User: The target is the bacterial ATP synthase epsilon chain.

Target sequence: MLHFQLVSTKGVKFDDDAYEVLIPTKAGTIALFEDHMPLISAGAPGTISIRKKLGDSDGSMEHFAVSGGVIQVDGKSAKFLSDEVTTSEEVNEQEAEAALARAKELVKNASGQVALHEAKQMLHHSSAQLNVAKFKKRHHR

Starting minibinder: MRRFSLSIEDGRARIRKADGSIELPGRFEDGTLNIVLDESVKDRDSLSKAIRLIMDVLEEGEAQGRPFKANVILDIYLDLIQ

Predicted complex (target, then binder):
């Protein structure tokens, strides 16, 4: 089992053993298991998904929207440190939809590459929040 | 497009965000940059800025195709954000 810590500036959002952790990066989503090689890297805005036990279905995974962050993997443990992490219990679909709409307008109206980059980061983050809200509805039990 | 500056003197590193909003100390040893979250990172705002600076450093190394290794000492400062 991999011990995974998901930490935001507002507190610890996950701190438990996991079989598999999916983390978004600029180059794609990476999968972390026990004995993943040591790694330190930048995580992208997106959704972190956690499978707690071998054999758990995809539908039972926990999902977290992140604004990006720092990934640190060290043998049997891993950490993701982010300035914003939104859990399924915190997510509000209407707020996520509004944030997504604002981010789309910022991309459309961006003046210059810095503003465009920032707008796209907001777009990816708000999209992840909306996806987490949709997972919550689908797996209400 | 310079998002941060890195200066190294006698193995002591200073990593400064381009807008001057935060600076982190570190050490550069054997091709590894060790970034330290010191007492200047004492609240949620400074921690957020530190995270973003570390991300900028990591992204720049990856973009150049010759990433340096970085270490971050986080456990001491996690209690400060409780």
């Amino acid at each position: 089992m991999l011990h995974f810590q998901l930490v935001s500036t507002k507190g610890v959002k996950f701190d438990d053993d996991a079989y598999e952790v999916l983390i978004p990066t600029k180059a794609g989503t990476i999968a972390l298991f026990e004995d993943h090689m040591p790694l330190i890297s930048a995580g992208a805005p997106g959704t972190i998904s956690i499978r707690k036990k071998l054999g758990d279905s995809d539908g039972s995974m926990e999902h977290f929207a992140v604004s990006g962050g720092v990934i640190q993997v060290d043998g049997k443990s891993a950490k993701f440190l982010s300035d914003e992490v939104t859990t399924s219990e915190e997510v509000n679909e209407q707020e996520a939809e509004a944030a997504l709409a604002r981010a789309k307008e910022l991309v459309k109206n961006a003046s210059g590459q810095v503003a465009l980059h920032e707008a796209k980061q907001m777009l990816h983050h708000s999209s992840a929040q909306l996806n987490v809200a949709k997972f919550k509805k689908r797996h209400h039990r | 497009m310079r998002r941060f500056s890195l200066s190294i003197e006698d193995g002591r590193a200073r990593i400064r965000k381009a807008d001057g909003s935060i600076e982190l100390p570190g050490r550069f040893e054997d091709g590894t940059l060790n970034i330290v979250l010191d007492e200047s990172v004492k609240d949620r705002d400074s921690l957020s800025k530190a995270i973003r600076l570390i991300m900028d450093v990591l992204e720049e190394g990856e973009a150049q195709g010759r990433p340096f290794k970085a270490n971050v000492i986080l456990d001491i400062y996690l209690d400060l954000i409780q």

All structures and binding effects here are computed estimates, untested by experiment. What does I51S/R52Y/E62T do to the binder?

Model: Predicted affinity falls sharply. In the starting design, I51 rests against target L81 and S82, R52 forms a salt bridge with target D83, and E62 hydrogen-bonds to target S41. The variant has no reliable modeled placement, perhaps because it gives up hydrophobic bulk and polar partners together.

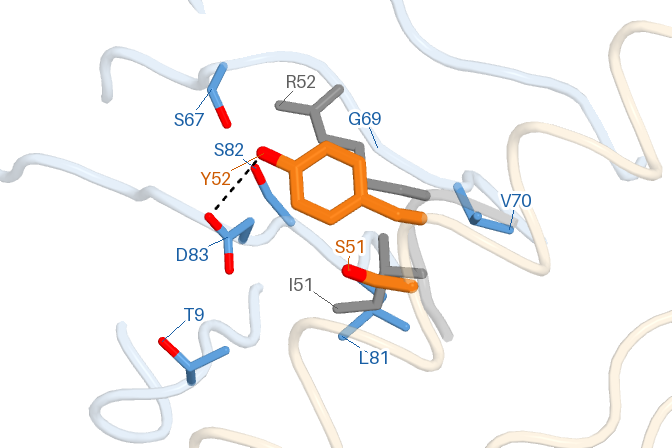
I51S and R52Y are shown near target L81, S82 and D83, with old side chains gray, new ones orange and target residues blue. The close-ups each come from a single predicted structure, whose polar contacts are dashed; the text goes by what most predictions agree on, which may be fewer bonds.

User: What about R44Y/N71L/Q82L?

Model: Predicted affinity holds about level. Y44 trades arginine's hydrogen bond to the target T9 backbone for packing that spans T9 and K10. L71 stays peripheral, and L82 reaches target V7. These changes may offset one another, and the starting design remains the parent sequence.

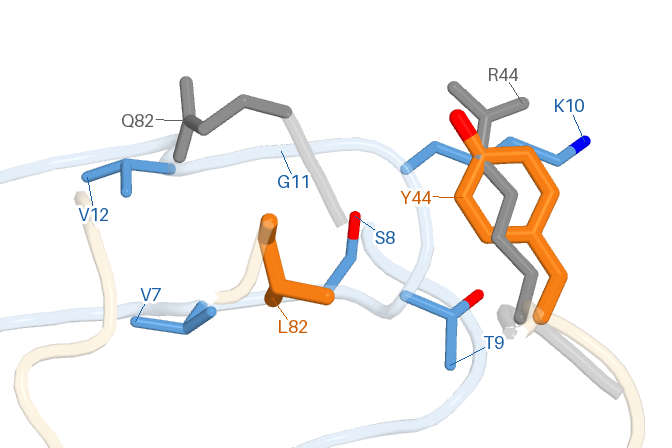
R44Y and Q82L are shown with target V7, T9 and K10.

User: And L58W/V72Y/L74W?

Model: There is a large fall in predicted affinity. Binder L58 and V72 originally meet target I40, while L74 covers target L81. Aromatic rings may be too bulky here, though no dependable complex emerges to show a clash.

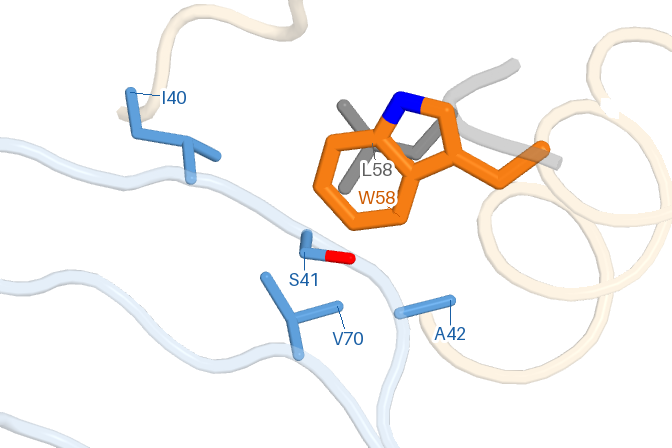
L58W is shown with target I40, S41, A42 and V70.

User: How does M55Q/A70V/L80I fare?

Model: Predicted affinity rises, and this becomes the parent sequence. Like methionine, Q55 lies against target G68 and G69, but it adds hydrogen bonds to the backbone of target G43 and G69. Glycines leave their backbone accessible, which suits an amide. Binder V70 only grazes the target and I80 makes no lasting contact, so Q55 is the likeliest contributor, although it is not isolated.

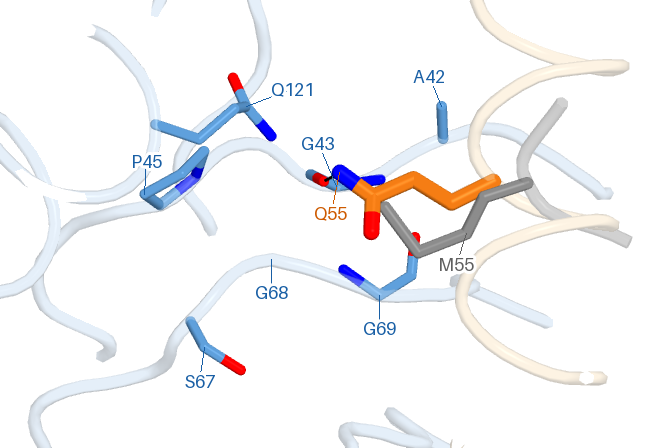
M55Q is shown with target G43, G68 and G69.

User: What does L6I do?

Model: Predicted affinity is essentially unchanged, so the substitution is not kept. Neither side chain at this strand position engages the target. Elsewhere, binder L58 gains contact with target I40 while E59 loses target K26.

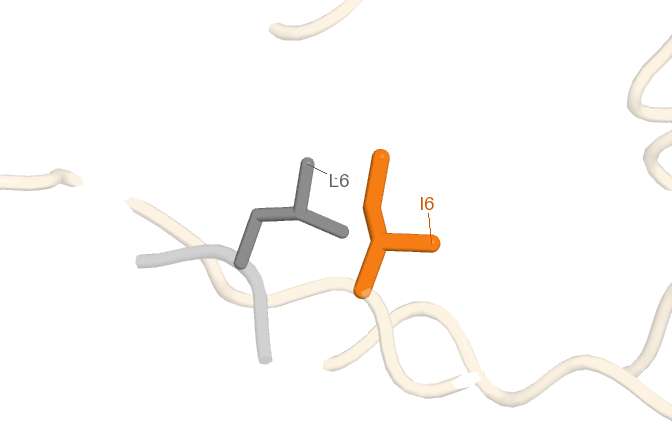
L6I is shown with no target residue nearby.

User: What happens with Q55R/E62D/D75Y?

Model: Predicted affinity falls. R55 still touches target G69 but lacks glutamine's backbone hydrogen bonds, and Y75 gives up a salt bridge to target K79. Either loss could matter. The shorter D62 keeps the hydrogen bonds to target S41 and A42, though it no longer packs against S41.

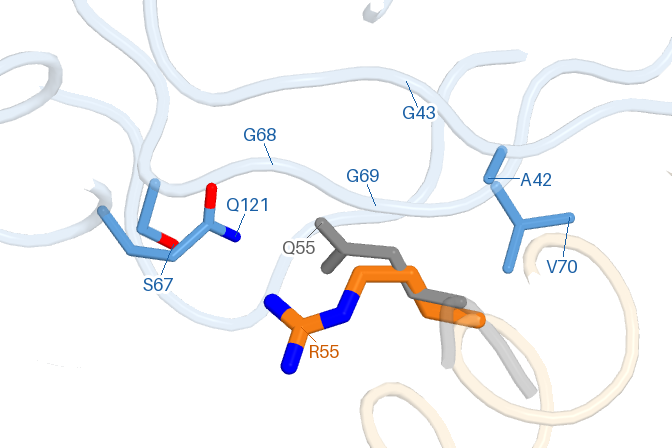
Q55R is shown with target G43, G68 and G69.

User: And G61A?

Model: This raises predicted affinity and joins the parent sequence. Neither residue has a steady target contact, so alanine may act by stabilizing the binder's first helix, where glycine's flexibility is costly. Binder L58 also regains target I40, but that happens with L6I too, without benefit.

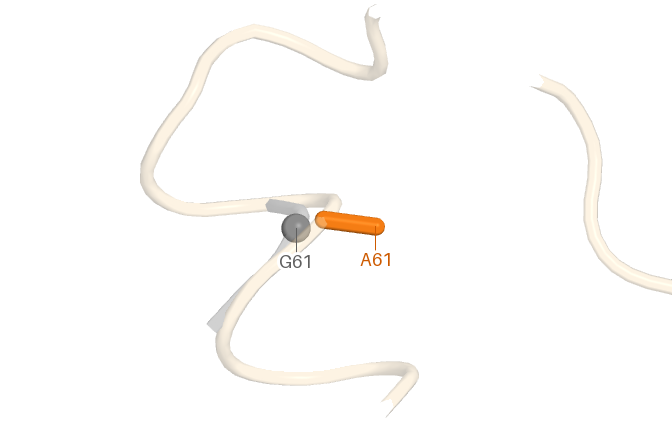
G61A is shown with no target residue close enough to draw.

User: What about L47M/Q55P/V72I?

Model: Predicted affinity falls steeply. M47 and I72 preserve their predecessors' contacts, whereas P55 leaves the target's glycines for target V70. Proline cannot supply the amide's hydrogen bonds and probably distorts the helix, making it the main suspect.

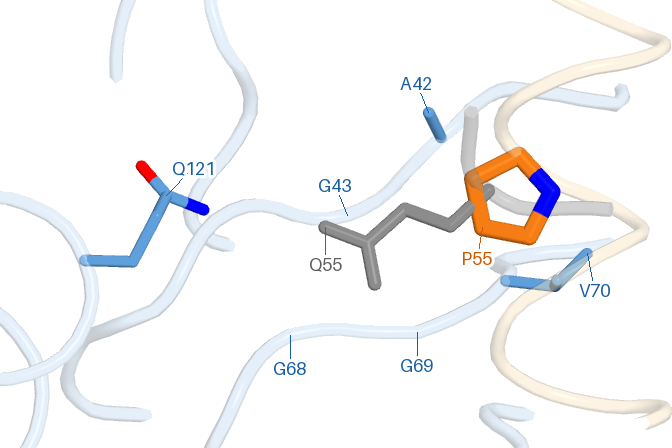
Q55P is shown with target G43, G69 and V70.

User: How does R44A/E62R/Y77W compare?

Model: Predicted affinity falls far below that of the parent sequence. A44 loses the hydrogen bond to target T9, R62 loses those to target S41 and A42, and W77 keeps target V7 but not L81. With losses so widespread, no single substitution can be blamed.

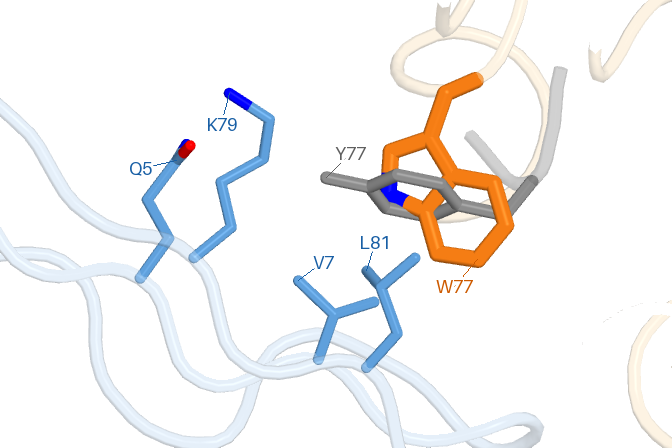
Y77W is shown with target V7, K79 and L81.

User: What comes of A63E/I73N/Y77A?

Model: Predicted affinity rises, and all three substitutions are carried forward. E63 forms a salt bridge with target K26 where alanine had no partner, a plausible source of the gain. N73 stays off the interface. A77 gives up tyrosine's packing against target V7 and L81, but binder L78 now meets V7 and may compensate.

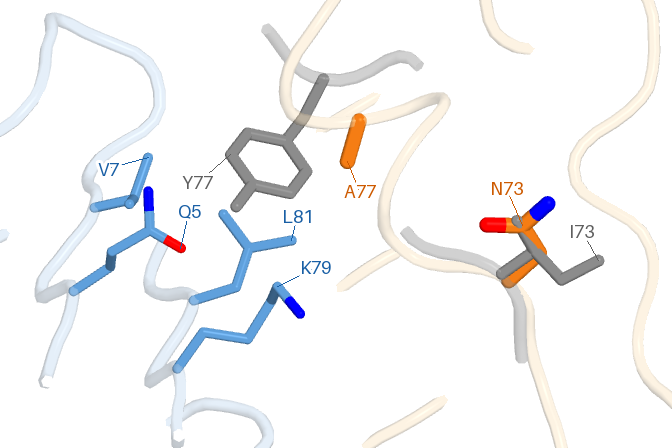
Y77A and I73N are shown with target V7, K79 and L81.

User: And K17R?

Model: Predicted affinity barely moves, and the parent sequence keeps K17. Lysine only brushes target E118 and arginine finds no steady partner, so there seems little at stake.

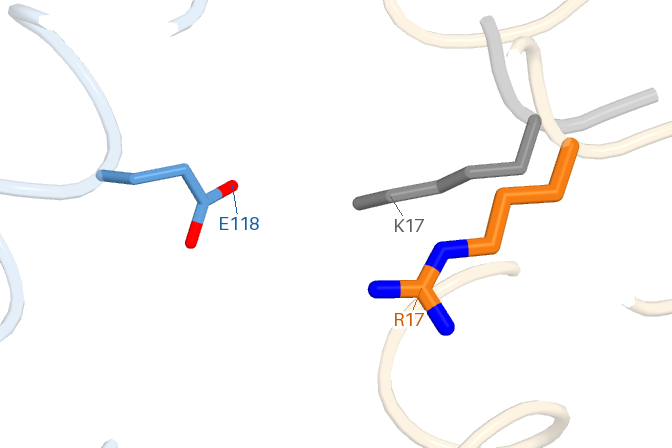
K17R is shown with target E118.

User: What does E62V do?

Model: It lowers predicted affinity. Glutamate lies against target S41 and hydrogen-bonds to it and to the A42 backbone, while the short, nonpolar valine loses all of this. As a lone substitution, it is direct evidence that E62 contributes in the predictions.

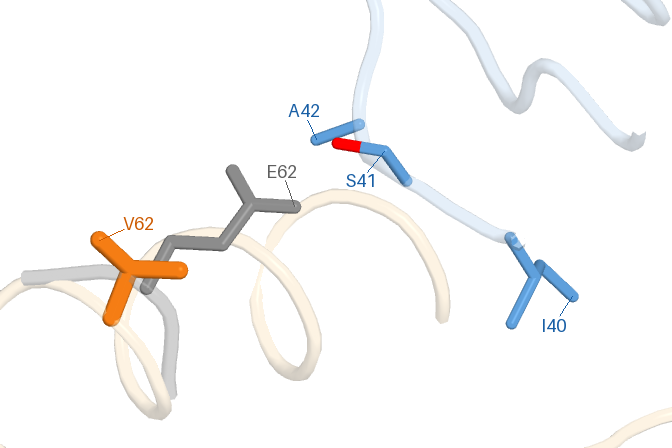
E62V is shown with target I40, S41 and A42.

User: What about Q55N/E62K/E63R?

Model: Predicted affinity falls. N55 retains the backbone hydrogen bonds but loses the packing against target G68 and G69, probably because it is shorter. The charge reversals remove E62's bonds to target S41 and A42 and E63's salt bridge to target K26.

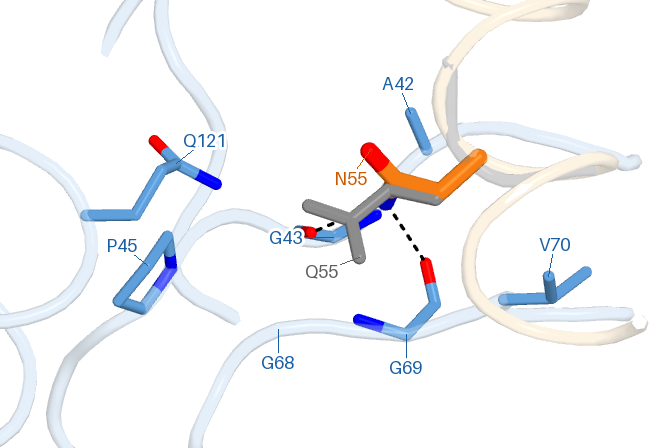
Q55N is shown with target G43, G68 and G69.

User: How does S48E/E59R/L78R fare?

Model: The fall in predicted affinity is large. S48's hydrogen bond to target D83 gives way to a glutamate that likely repels it. R59 loses contact with the positively charged target K26. R78 gains a salt bridge to target D15 but abandons leucine's packing against target V7 and K79, and the new pairing evidently cannot rescue the variant.

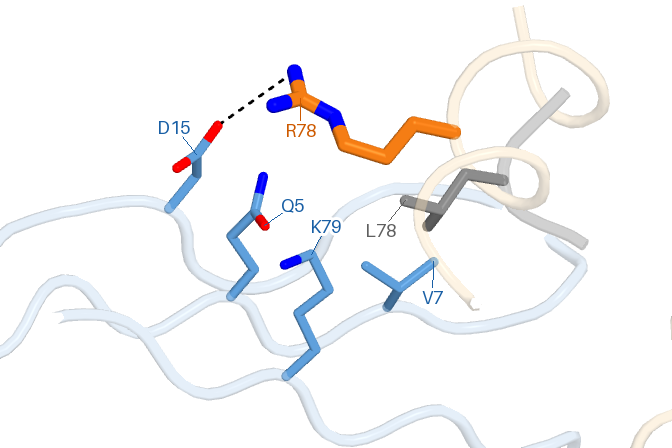
L78R is shown with target Q5, V7, D15 and K79.

User: And V72F/D75A/I81N?

Model: Here predicted affinity falls. N81 exchanges isoleucine's packing against target V7, T9 and G11 for a hydrogen bond to the G11 backbone. A75 loses only a marginal contact, and F72 adds packing against target I40 and V70. The lost nonpolar cover at binder position 81 may outweigh these gains.

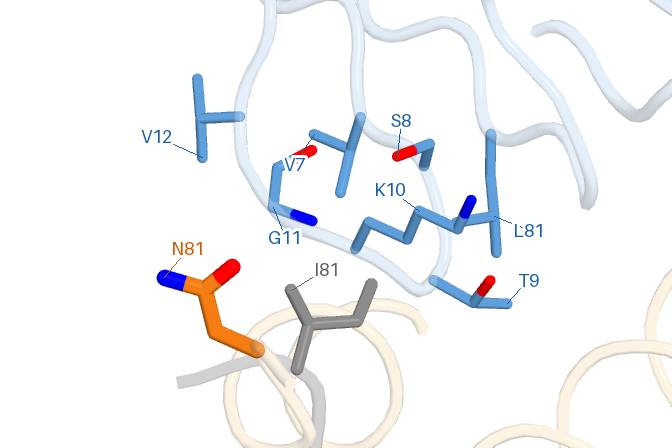
I81N is shown with target V7, T9 and G11.

User: What happens with R44F/R52P/L58S?

Model: Predicted affinity falls sharply, and no trustworthy bound arrangement is found. In the parent sequence, R44 bonds to target T9, R52 pairs with target D83, and L58 sits against target I40, S41, A42 and V70. Replacing them all while putting proline in the helix plausibly undermines the main binding face.

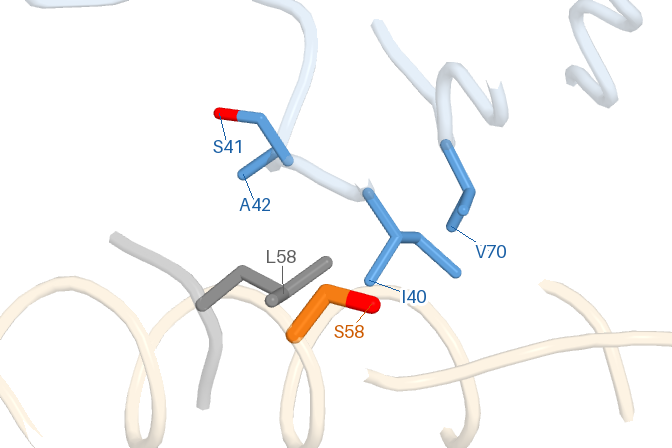
L58S is shown with target I40, S41, A42 and V70.

User: Which design is best overall?

Model: It is the one combining M55Q/G61A/A63E/A70V/I73N/Y77A/L80I, with predicted affinity far above the start and a confidently modeled interface.

Final sequence: MRRFSLSIEDGRARIRKADGSIELPGRFEDGTLNIVLDESVKDRDSLSKAIRLIQDVLEEAEEQGRPFKVNVNLDIALDIIQ

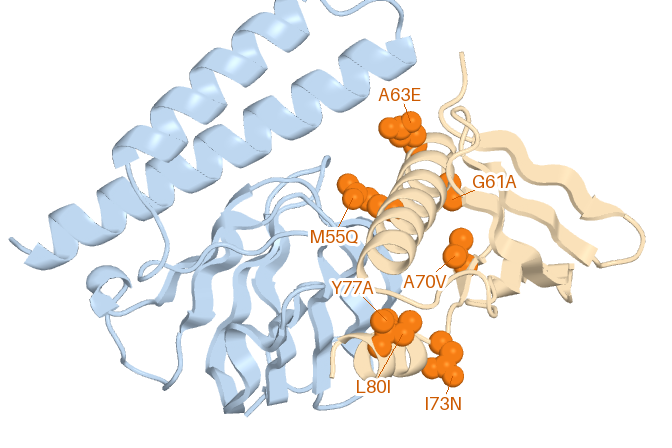
The final complex is shown with the target pale blue, the binder pale orange and side chains that differ from the start as orange spheres.

User: What does this target want from a binder?

Model: The predictions favor a main helix that mixes aliphatic packing with well-placed polar groups. Binder L47 meets target T9, I51 meets target L81, and I54 and L58 cover the patch around target V70 and I40. From the second helix, L74, L78 and I81 extend the cover across target V70, K79 and V7.

Among polar residues, the predictions favor glutamine at binder position 55 for the target's glycine backbones, and glutamate at 62 and 63 for target S41 and K26. Binder S48 and R52 complement target D83, and R44 reaches the target T9 backbone. Alanine is preferred to glycine at binder position 61, probably for helix stability. Only the benefits of A61 and E62 are isolated by single substitutions, so the rest is inferred from contacts and combined changes.

The predictions disfavor variants that put proline in the main helix, reverse the charge of binder E59, E62 or E63, place an acid beside target D83, crowd the central patch with several aromatics, or make binder I51, L58, L78 or I81 polar.